Review of nanobody substitutions against a Burkholderiaceae host attachment protein

A helical histidine, surrounded in the model by the binder's aromatic side chains, is the most distinctive residue of this site. It belongs to the target, a Burkholderiaceae protein required for attachment to host cells, of which the sequence here may be a single domain. All structures and outcomes below are computational predictions for the binding interface, and none is measured.

Target sequence: MVEVTWLVVADGGRARVFRMPGLTLDLQEVEVLVNDEYTGTVLTEKDREKFAKRVATYLDEGRLHQLYNRLRLAMESKFLGMVRSNLSEEARRMIFEQISEDLLPLSTQEIQARLRK

Starting nanobody (VHH) sequence: QWQLVESGGGLVQAGGSLRLSCTASGFPIGKYSMGWYRQTAGNEREWVAFIDTKGYSSYADSVKGRFTISRDNAKNTVYLQMNSLKPEDTAVYYCATFVFSRGGLTVYWGQGTPVTVSS

Predicted complex (target, then binder):
């Protein structure tokens, strides 16, 4: 069985979803989800909760289609809680690491370097 | 307006092969993930294979190594090559398109194509 990890780097405005194939260290961007409610104004908590549900739905579909069997989440703790609470039980069981930090300011290469450990 | 039409089903002996096709109209499949499901009488649809917009594919354990999903975006068609068929592969096979938008996930289904694998 090949382990396939998905990494989600997110905040309330967007989520970057990466695939980390088994033995390779390269992140492969699978998807970028953008919160459509952002129009240049401050996002409300309700807007963030709706976006968290959309992120969770995307991850649930990926799990259903066995696109990953390990899940790593990197987002600040409040938003992470929103996403986690909306995940299916099956997807939640795939979480092996939670990084309570907003990594969106980092480049892909910087994220890779951070995660090599 | 969006329509998926499966074809290529039929009767085949165990050990044989079939190639299913799913042709879309009304939208370009290249923008969407696609999948194959199957259903037997009295049961829920079972996922078989999935392919994303970048060509990464995945398979249910029961068909790994025997089935191959592929896409031809120029022909707006998704294929399922089924090799080493078994009687337990007998089902109606459905093509699906996965549309992930601001309103969430919507799945569009074809009408299905029956496959019978005789012993």
């Amino acid at each position: 069985m090949v382990e396939v990890t998905w990494l989600v780097v997110a905040d309330g405005g967007r989520a970057r979803v990466f695939r980390m194939p088994g033995l390779t260290l390269d992140l492969q961007e699978v998807e970028v989800l953008v919160n459509d409610e952002y129009t240049g104004t401050v996002l409300t908590e309700k807007d963030r909760e709706k976006f968290a549900k959309r992120v969770a739905t995307y991850l649930d579909e990926g799990r259903l289609h066995q696109l990953y069997n390990r899940l790593r989440l990197a987002m600040e703790s409040k938003f992470l809680g929103m996403v986690r609470s909306n995940l299916s039980e099956e997807a939640r069981r795939m979480i092996f690491e939670q990084i309570s930090e907003d990594l969106l300011p980092l480049s892909t290469q910087e994220i890779q370097a951070r995660l090599r450990k | 307006q969006w329509q998926l039409v499966e074809s290529g089903g039929g009767l085949v002996q165990a050990g044989g092969s079939l190639r299913l096709s799913c042709t879309a109209s009304g939208f370009p499949i290249g923008k969407y993930s696609m999948g194959w499901y199957r259903q037997t009488a009295g049961n829920e649809r079972e996922w078989v294979a999935f392919i994303d917009t970048k060509g990464y594919s995945s398979y249910a354990d029961s068909v790994k190594g025997r089935f191959t999903i592929s896409r031809d975006n120029a022909k707006n068609t998704v294929y399922l090559q089924m090799n080493s068929l078994k009687p337990e592969d007998t089902a109606v096979y459905y093509c699906a398109t996965f549309v992930f938008s601001r309103g969430g996930l919507t799945v569009y289904w074809g009408q299905g194509t029956p496959v019978t694998v005789s012993s």

Numbering is sequential along each chain and follows no antibody scheme. The histidine is target His65. In the starting binder, Trp47, Phe50 and Phe98 lie against it, Tyr37 hydrogen bonds to it, and Ser58 bonds to its backbone. CDR2 also reaches the target's strands, while CDR3 meets helical residues and a loop. Each mutant is compared with the reference, meaning the best design so far, beginning with the starting sequence.

Mutant 1. p.Arg102Trp, applied to this binder, is predicted to yield a far looser binder of the target. In CDR3, Arg102 rests against Asp36 of a target loop, whereas the tryptophan mutant cannot be placed reliably on the target. A rigid, bulky indole may be hard to accommodate beside this acidic loop residue. The reference stands.

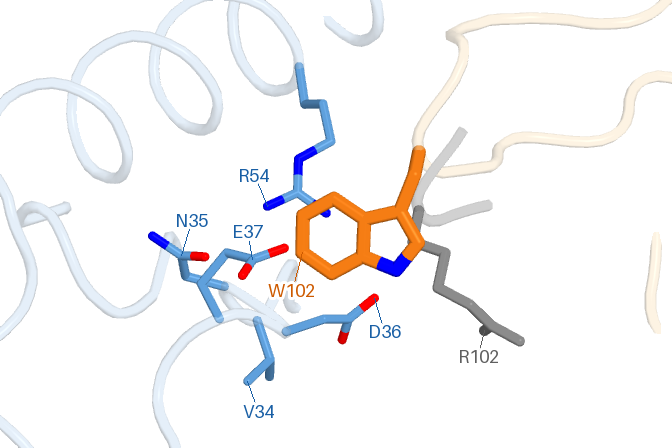
p.Arg102Trp overlaid on the reference pose, with the old side chain gray, the new one orange, and target Val34, Asn35, Asp36, Glu37 and Arg54 blue. Here and below, any dashes link polar atoms that lie close in one sampled model; the text follows the consensus of the predictions, so the two can differ.

Mutant 2. The p.Leu105Asn mutant, set against the reference, is a far weaker binder in the prediction. Leu105 of CDR3 lies against the target's helical Glu61, and with asparagine no dependable binding arrangement emerges. Leucine plausibly covers the hydrocarbon portion of the glutamate, which a polar amide would do poorly. The leucine stays.

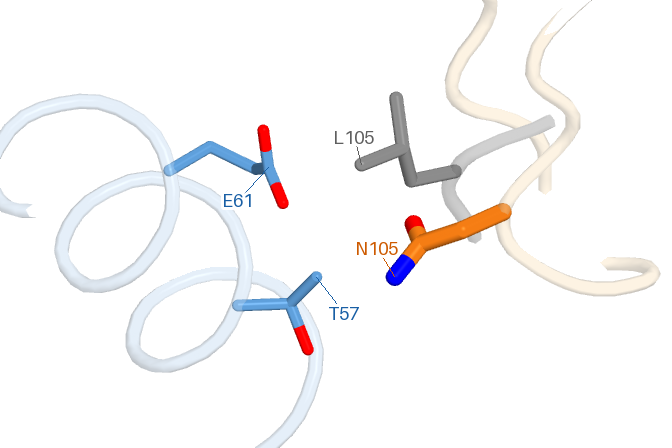
p.Leu105Asn overlaid on the reference pose, near target Thr57 and Glu61.

Mutant 3. For p.Val99Ser, we'd expect binding to be far weaker than the reference's. Val99 in CDR3 has no consistent contact with the target, yet the serine mutant's position on the target becomes uncertain. The contacts do not explain this result, and the substitution is dropped.

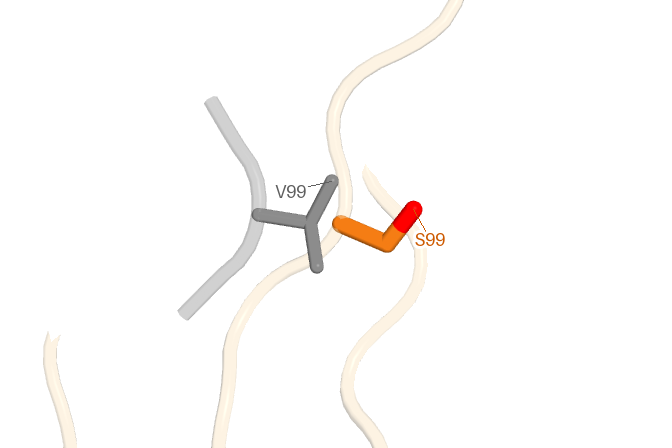
p.Val99Ser overlaid on the reference pose, with no target residue near enough to draw.

Mutant 4. Introducing p.Arg102Gly yields a binder predicted to be tighter. Where the CDR3 arginine leans on target Asp36, glycine makes a backbone hydrogen bond to it. Binder Phe100 also gains a backbone hydrogen bond to target Arg54, and binder Tyr56 gains contact with target Leu67. Taken with the tryptophan result, this suggests that a small, flexible residue lets the CDR3 main chain approach its polar partners. This mutant becomes the reference.

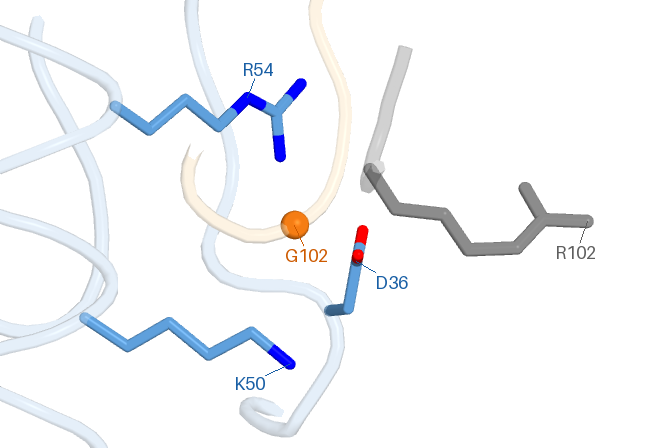
p.Arg102Gly with target Asp36, Lys50 and Arg54.

Mutant 5. The p.Phe98His mutant, compared with the new reference, is computed to be a much weaker binder. Phe98 of CDR3 sits against target His65, and its replacement leaves no trustworthy model of the complex. Histidine retains a ring, but a smaller and more polar one that probably provides poorer packing. The reference is unchanged.

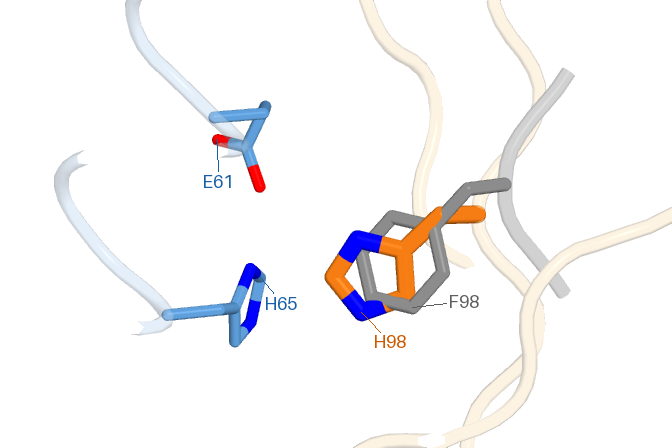
p.Phe98His with target Glu61 and His65.

Mutant 6. For p.Phe98Leu, we'd expect much weaker binding than the reference's. The phenyl ring beside target His65 is again removed, and again the binder has no reliable placement. Since neither a polar ring nor an aliphatic side chain stands in for it, the position seems to need both a flat shape and hydrophobicity. The binder keeps Phe98.

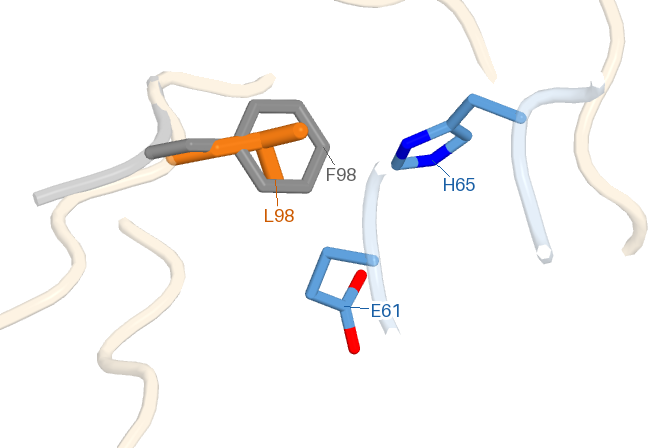
p.Phe98Leu overlaid on the reference pose, near target Glu61 and His65.

Mutant 7. p.Phe50Tyr, applied to the reference, yields tighter predicted binding. Both the old and new CDR2 rings lie against target His65 and Leu67. Tyrosine preserves that aromatic packing and adds a hydroxyl, which may suit the partly polar surroundings, but no new contact accounts for the gain. Tyr50 is carried forward with Gly102.

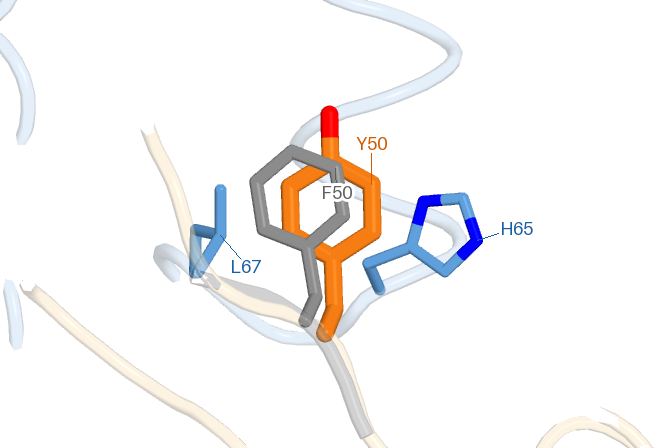
p.Phe50Tyr with target His65 and Leu67.

Mutant 8. The p.Ser58Tyr mutant, set against the reference, is modelled as a far weaker binder. Ser58 in CDR2 hydrogen bonds to the backbone of target His65, while the tyrosine mutant finds no convincing fit. Both side chains have a hydroxyl, but tyrosine holds it much farther out, so it likely forfeits the bond and crowds a close approach between the chains. Serine is retained.

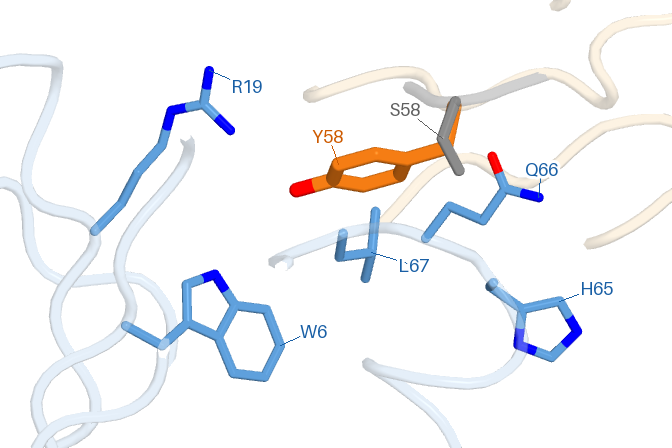
p.Ser58Tyr overlaid on the reference pose, near target Trp6, Arg19, His65, Gln66 and Leu67.

Mutant 9. For p.Ser101Glu, we'd expect binding on par with the reference's. Serine and glutamate at this CDR3 position both merely graze target Asp36 and Arg54. The added carboxylate forms no salt bridge with the arginine, and probably remains too peripheral for its charge to matter. The reference keeps its serine.

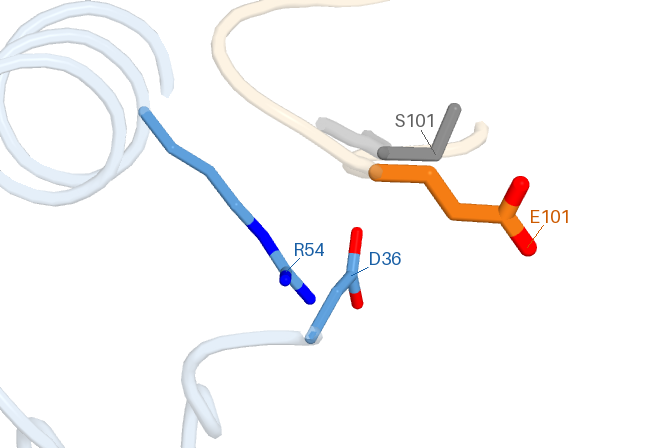
p.Ser101Glu with target Asp36 and Arg54.

Mutant 10. Applying p.Asp52Leu is predicted to yield a tighter binder. Asp52 of CDR2 only brushes target Val30, whereas leucine settles against target Trp6, Val30 and Leu67. These strand and loop residues form a hydrophobic patch, presumably a better home for a nonpolar side chain than for a carboxylate that is costly to strip of water. Nearby, binder Thr53 gains a hydrogen bond to target Glu31, and binder Tyr56 and Ser58 gain contact with target Val30 and Leu67, respectively. Leu52 joins Tyr50 and Gly102 in the reference.

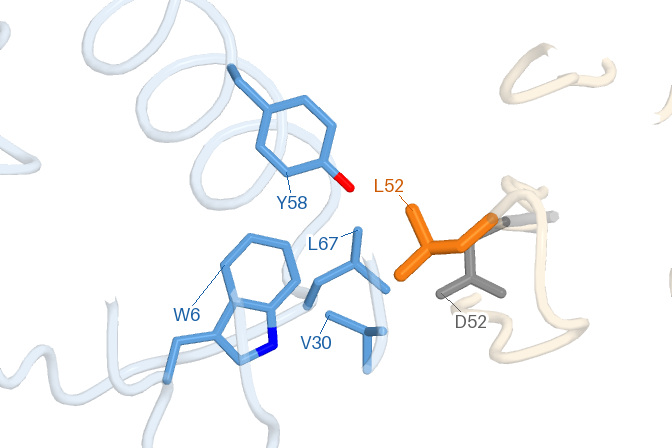
p.Asp52Leu with target Trp6, Val30, Tyr58 and Leu67.

Mutant 11. The p.Leu52Ala mutant, next to this reference, is a far weaker binder by prediction. Alanine gives up leucine's packing with target Trp6 and Val30 and scarcely reaches target Leu67. Being nonpolar is apparently insufficient unless the side chain is also long enough to cover the patch. Leucine stays.

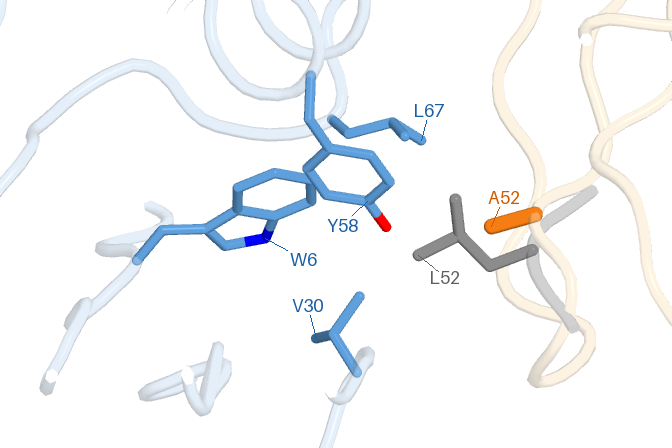
p.Leu52Ala with target Trp6, Val30, Tyr58 and Leu67.

Mutant 12. For p.Ser57Glu, expected binding is about level with the reference's. This CDR2 position has only marginal contact with target Leu67, before and after. Elsewhere, binder Phe100 exchanges its backbone hydrogen bond to target Arg54 for packing against the same residue. The glutamate seems to be tolerated because it is hardly engaged, and it is not adopted.

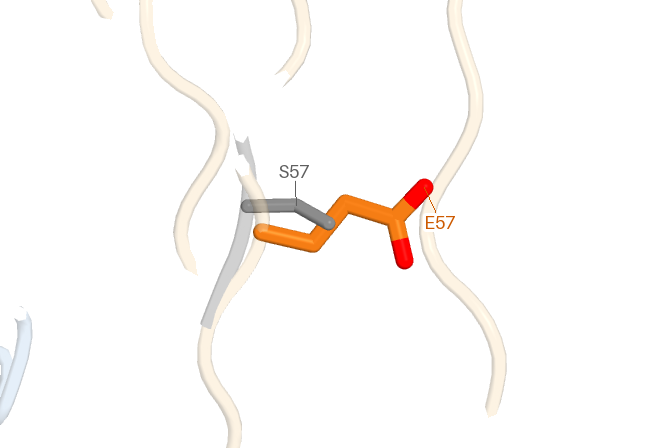
p.Ser57Glu, with no target residue near enough to draw.

Mutant 13. p.Val99Asp, applied to this binder, yields predicted binding equivalent to the reference's. Neither CDR3 side chain touches the target consistently, and binder Gly102 loses its backbone hydrogen bond to target Asp36 without evident cost. Tolerance of aspartate argues against a simple need for hydrophobicity here. The serine in mutant 3 sits in a different background, which might matter, but the contacts leave the contrast unexplained. Valine is retained.

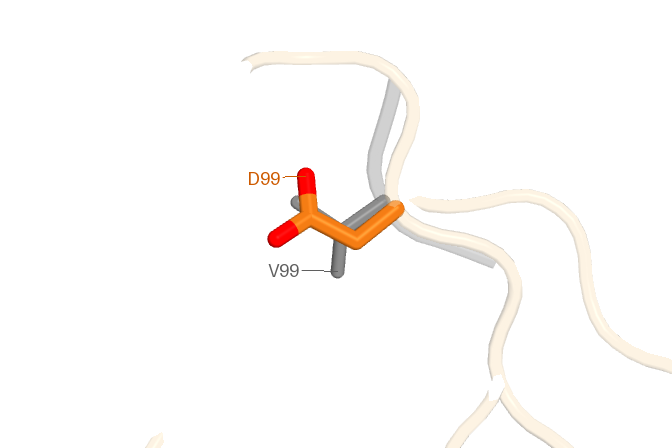
p.Val99Asp, with no target residue near enough to draw.

Mutant 14. The p.Tyr56Asp mutant, set against the reference, is computed to be an equivalent binder. Tyr56 of CDR2 spreads across the target's strand residues Arg19, Gln28 and Val30. Aspartate loses the glutamine contact, keeps the valine contact and forms a salt bridge with the arginine. Charge pairing appears to make up for the lost ring surface. The reference keeps tyrosine.

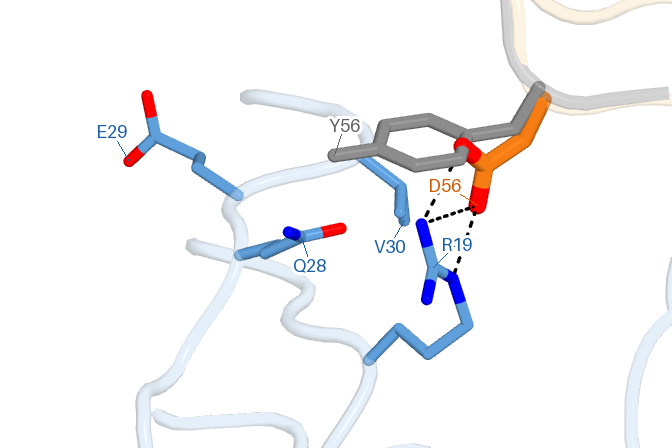
p.Tyr56Asp with target Arg19, Gln28, Glu29 and Val30.

Mutant 15. For p.Lys54Ala, we'd expect binding comparable to the reference's. Lys54 in CDR2 forms a salt bridge with target Glu29 and rests on target Val30, and alanine preserves only the valine contact. The ion pair seems to contribute little overall, as is common when water competes for both charges. The substitution is not carried forward.

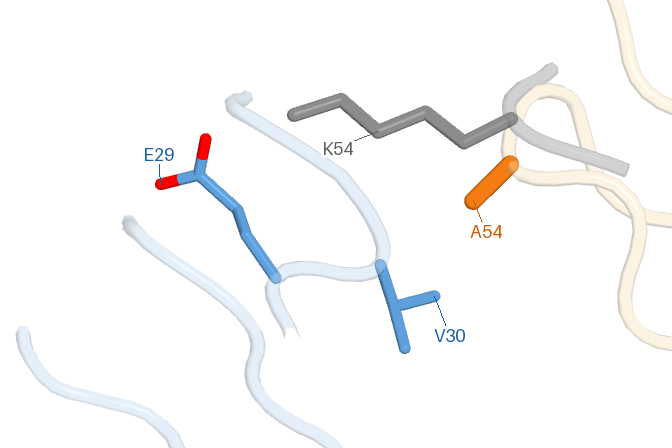
p.Lys54Ala with target Glu29 and Val30.

Mutant 16. Introducing p.Leu52Phe yields a far looser binder in the model. Like leucine, phenylalanine contacts target Trp6, Val30 and Leu67, but the surrounding interface changes. Target Glu31 gains a hydrogen bond from binder Ser33 and packing from binder Thr53, while binder Trp47, Tyr50 and Tyr56 lose their packing with target Gln66, His65 and Arg19, respectively. The larger ring probably overfills the space and displaces its neighbours. Leucine remains in the reference.

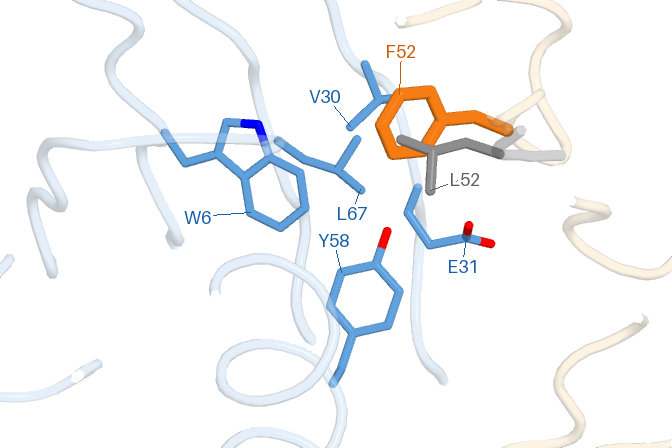
p.Leu52Phe with target Trp6, Val30, Glu31, Tyr58 and Leu67.

Mutant 17. The p.Phe100Ser mutant, compared with the reference, is predicted to be a weaker binder. Phe100 of CDR3 covers the target's helical Thr57, Tyr58 and Glu61 and makes a backbone hydrogen bond to target Arg54. Serine still touches the threonine and tyrosine, but lacks the bond to the arginine and hydrogen bonds to the glutamate instead. Binder Ser33 and Tyr50 also gain hydrogen bonds to that glutamate, with Tyr50 packing against it too. Meanwhile, binder Leu105 loses contact with it, and binder Gly102 loses its bond to target Asp36. The new polar contacts apparently cannot replace the ring and the CDR3 arrangement it supports, and phenylalanine is kept.

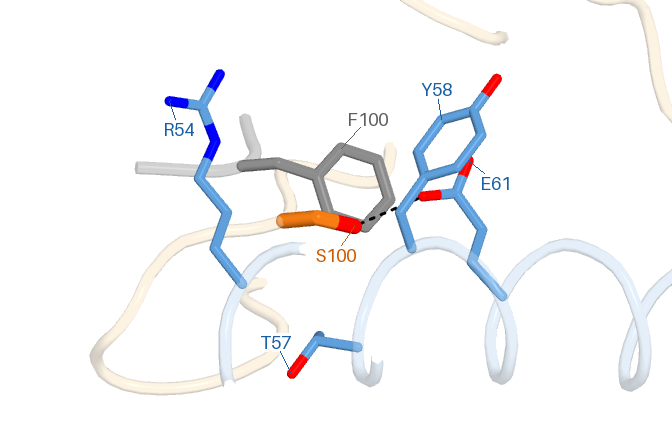
p.Phe100Ser with target Arg54, Thr57, Tyr58 and Glu61.

The best design overall is mutant 10, which carries p.Phe50Tyr/p.Asp52Leu/p.Arg102Gly. It is predicted to bind far more strongly than the starting nanobody, and its interface is modelled with confidence.

Final sequence: QWQLVESGGGLVQAGGSLRLSCTASGFPIGKYSMGWYRQTAGNEREWVAYILTKGYSSYADSVKGRFTISRDNAKNTVYLQMNSLKPEDTAVYYCATFVFSGGGLTVYWGQGTPVTVSS

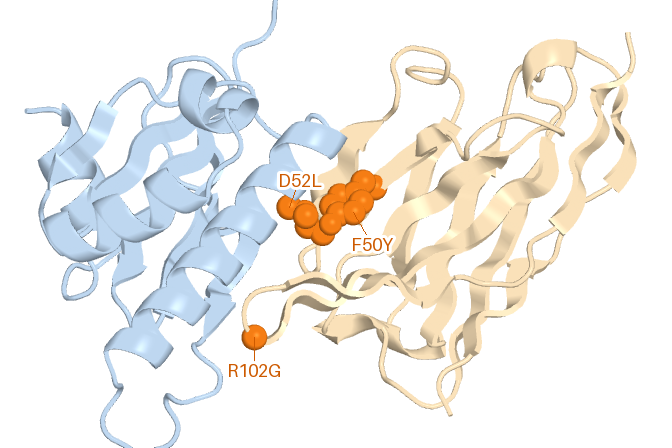
The whole final complex, with the target pale blue, the binder pale orange, and side chains that differ from the start as orange spheres.

For this target, the predictions favor a binder that surrounds target His65 with aromatic rings. That means phenylalanine over histidine or leucine at binder position 98 and tyrosine over phenylalanine at 50, alongside the untested framework residues Tyr37 and Trp47 and a compact serine at 58. The target's Trp6, Val30 and Leu67 patch favors a medium-sized aliphatic residue at binder position 52, where leucine outranks aspartate, alanine and phenylalanine. Along the target's helical surface, the models prefer hydrophobic cover from binder Phe100 and Leu105, with glycine at 102 allowing a backbone bond to target Asp36.

Binder positions 54, 56, 57 and 101 each accept the change in charge tried, with no predicted gain, while position 99 calls for caution despite its lack of steady contact. The predictions disfavor bulky rings at binder positions 52, 58 and 102, a short or charged side chain at 52, and polar replacements at 98, 100 and 105.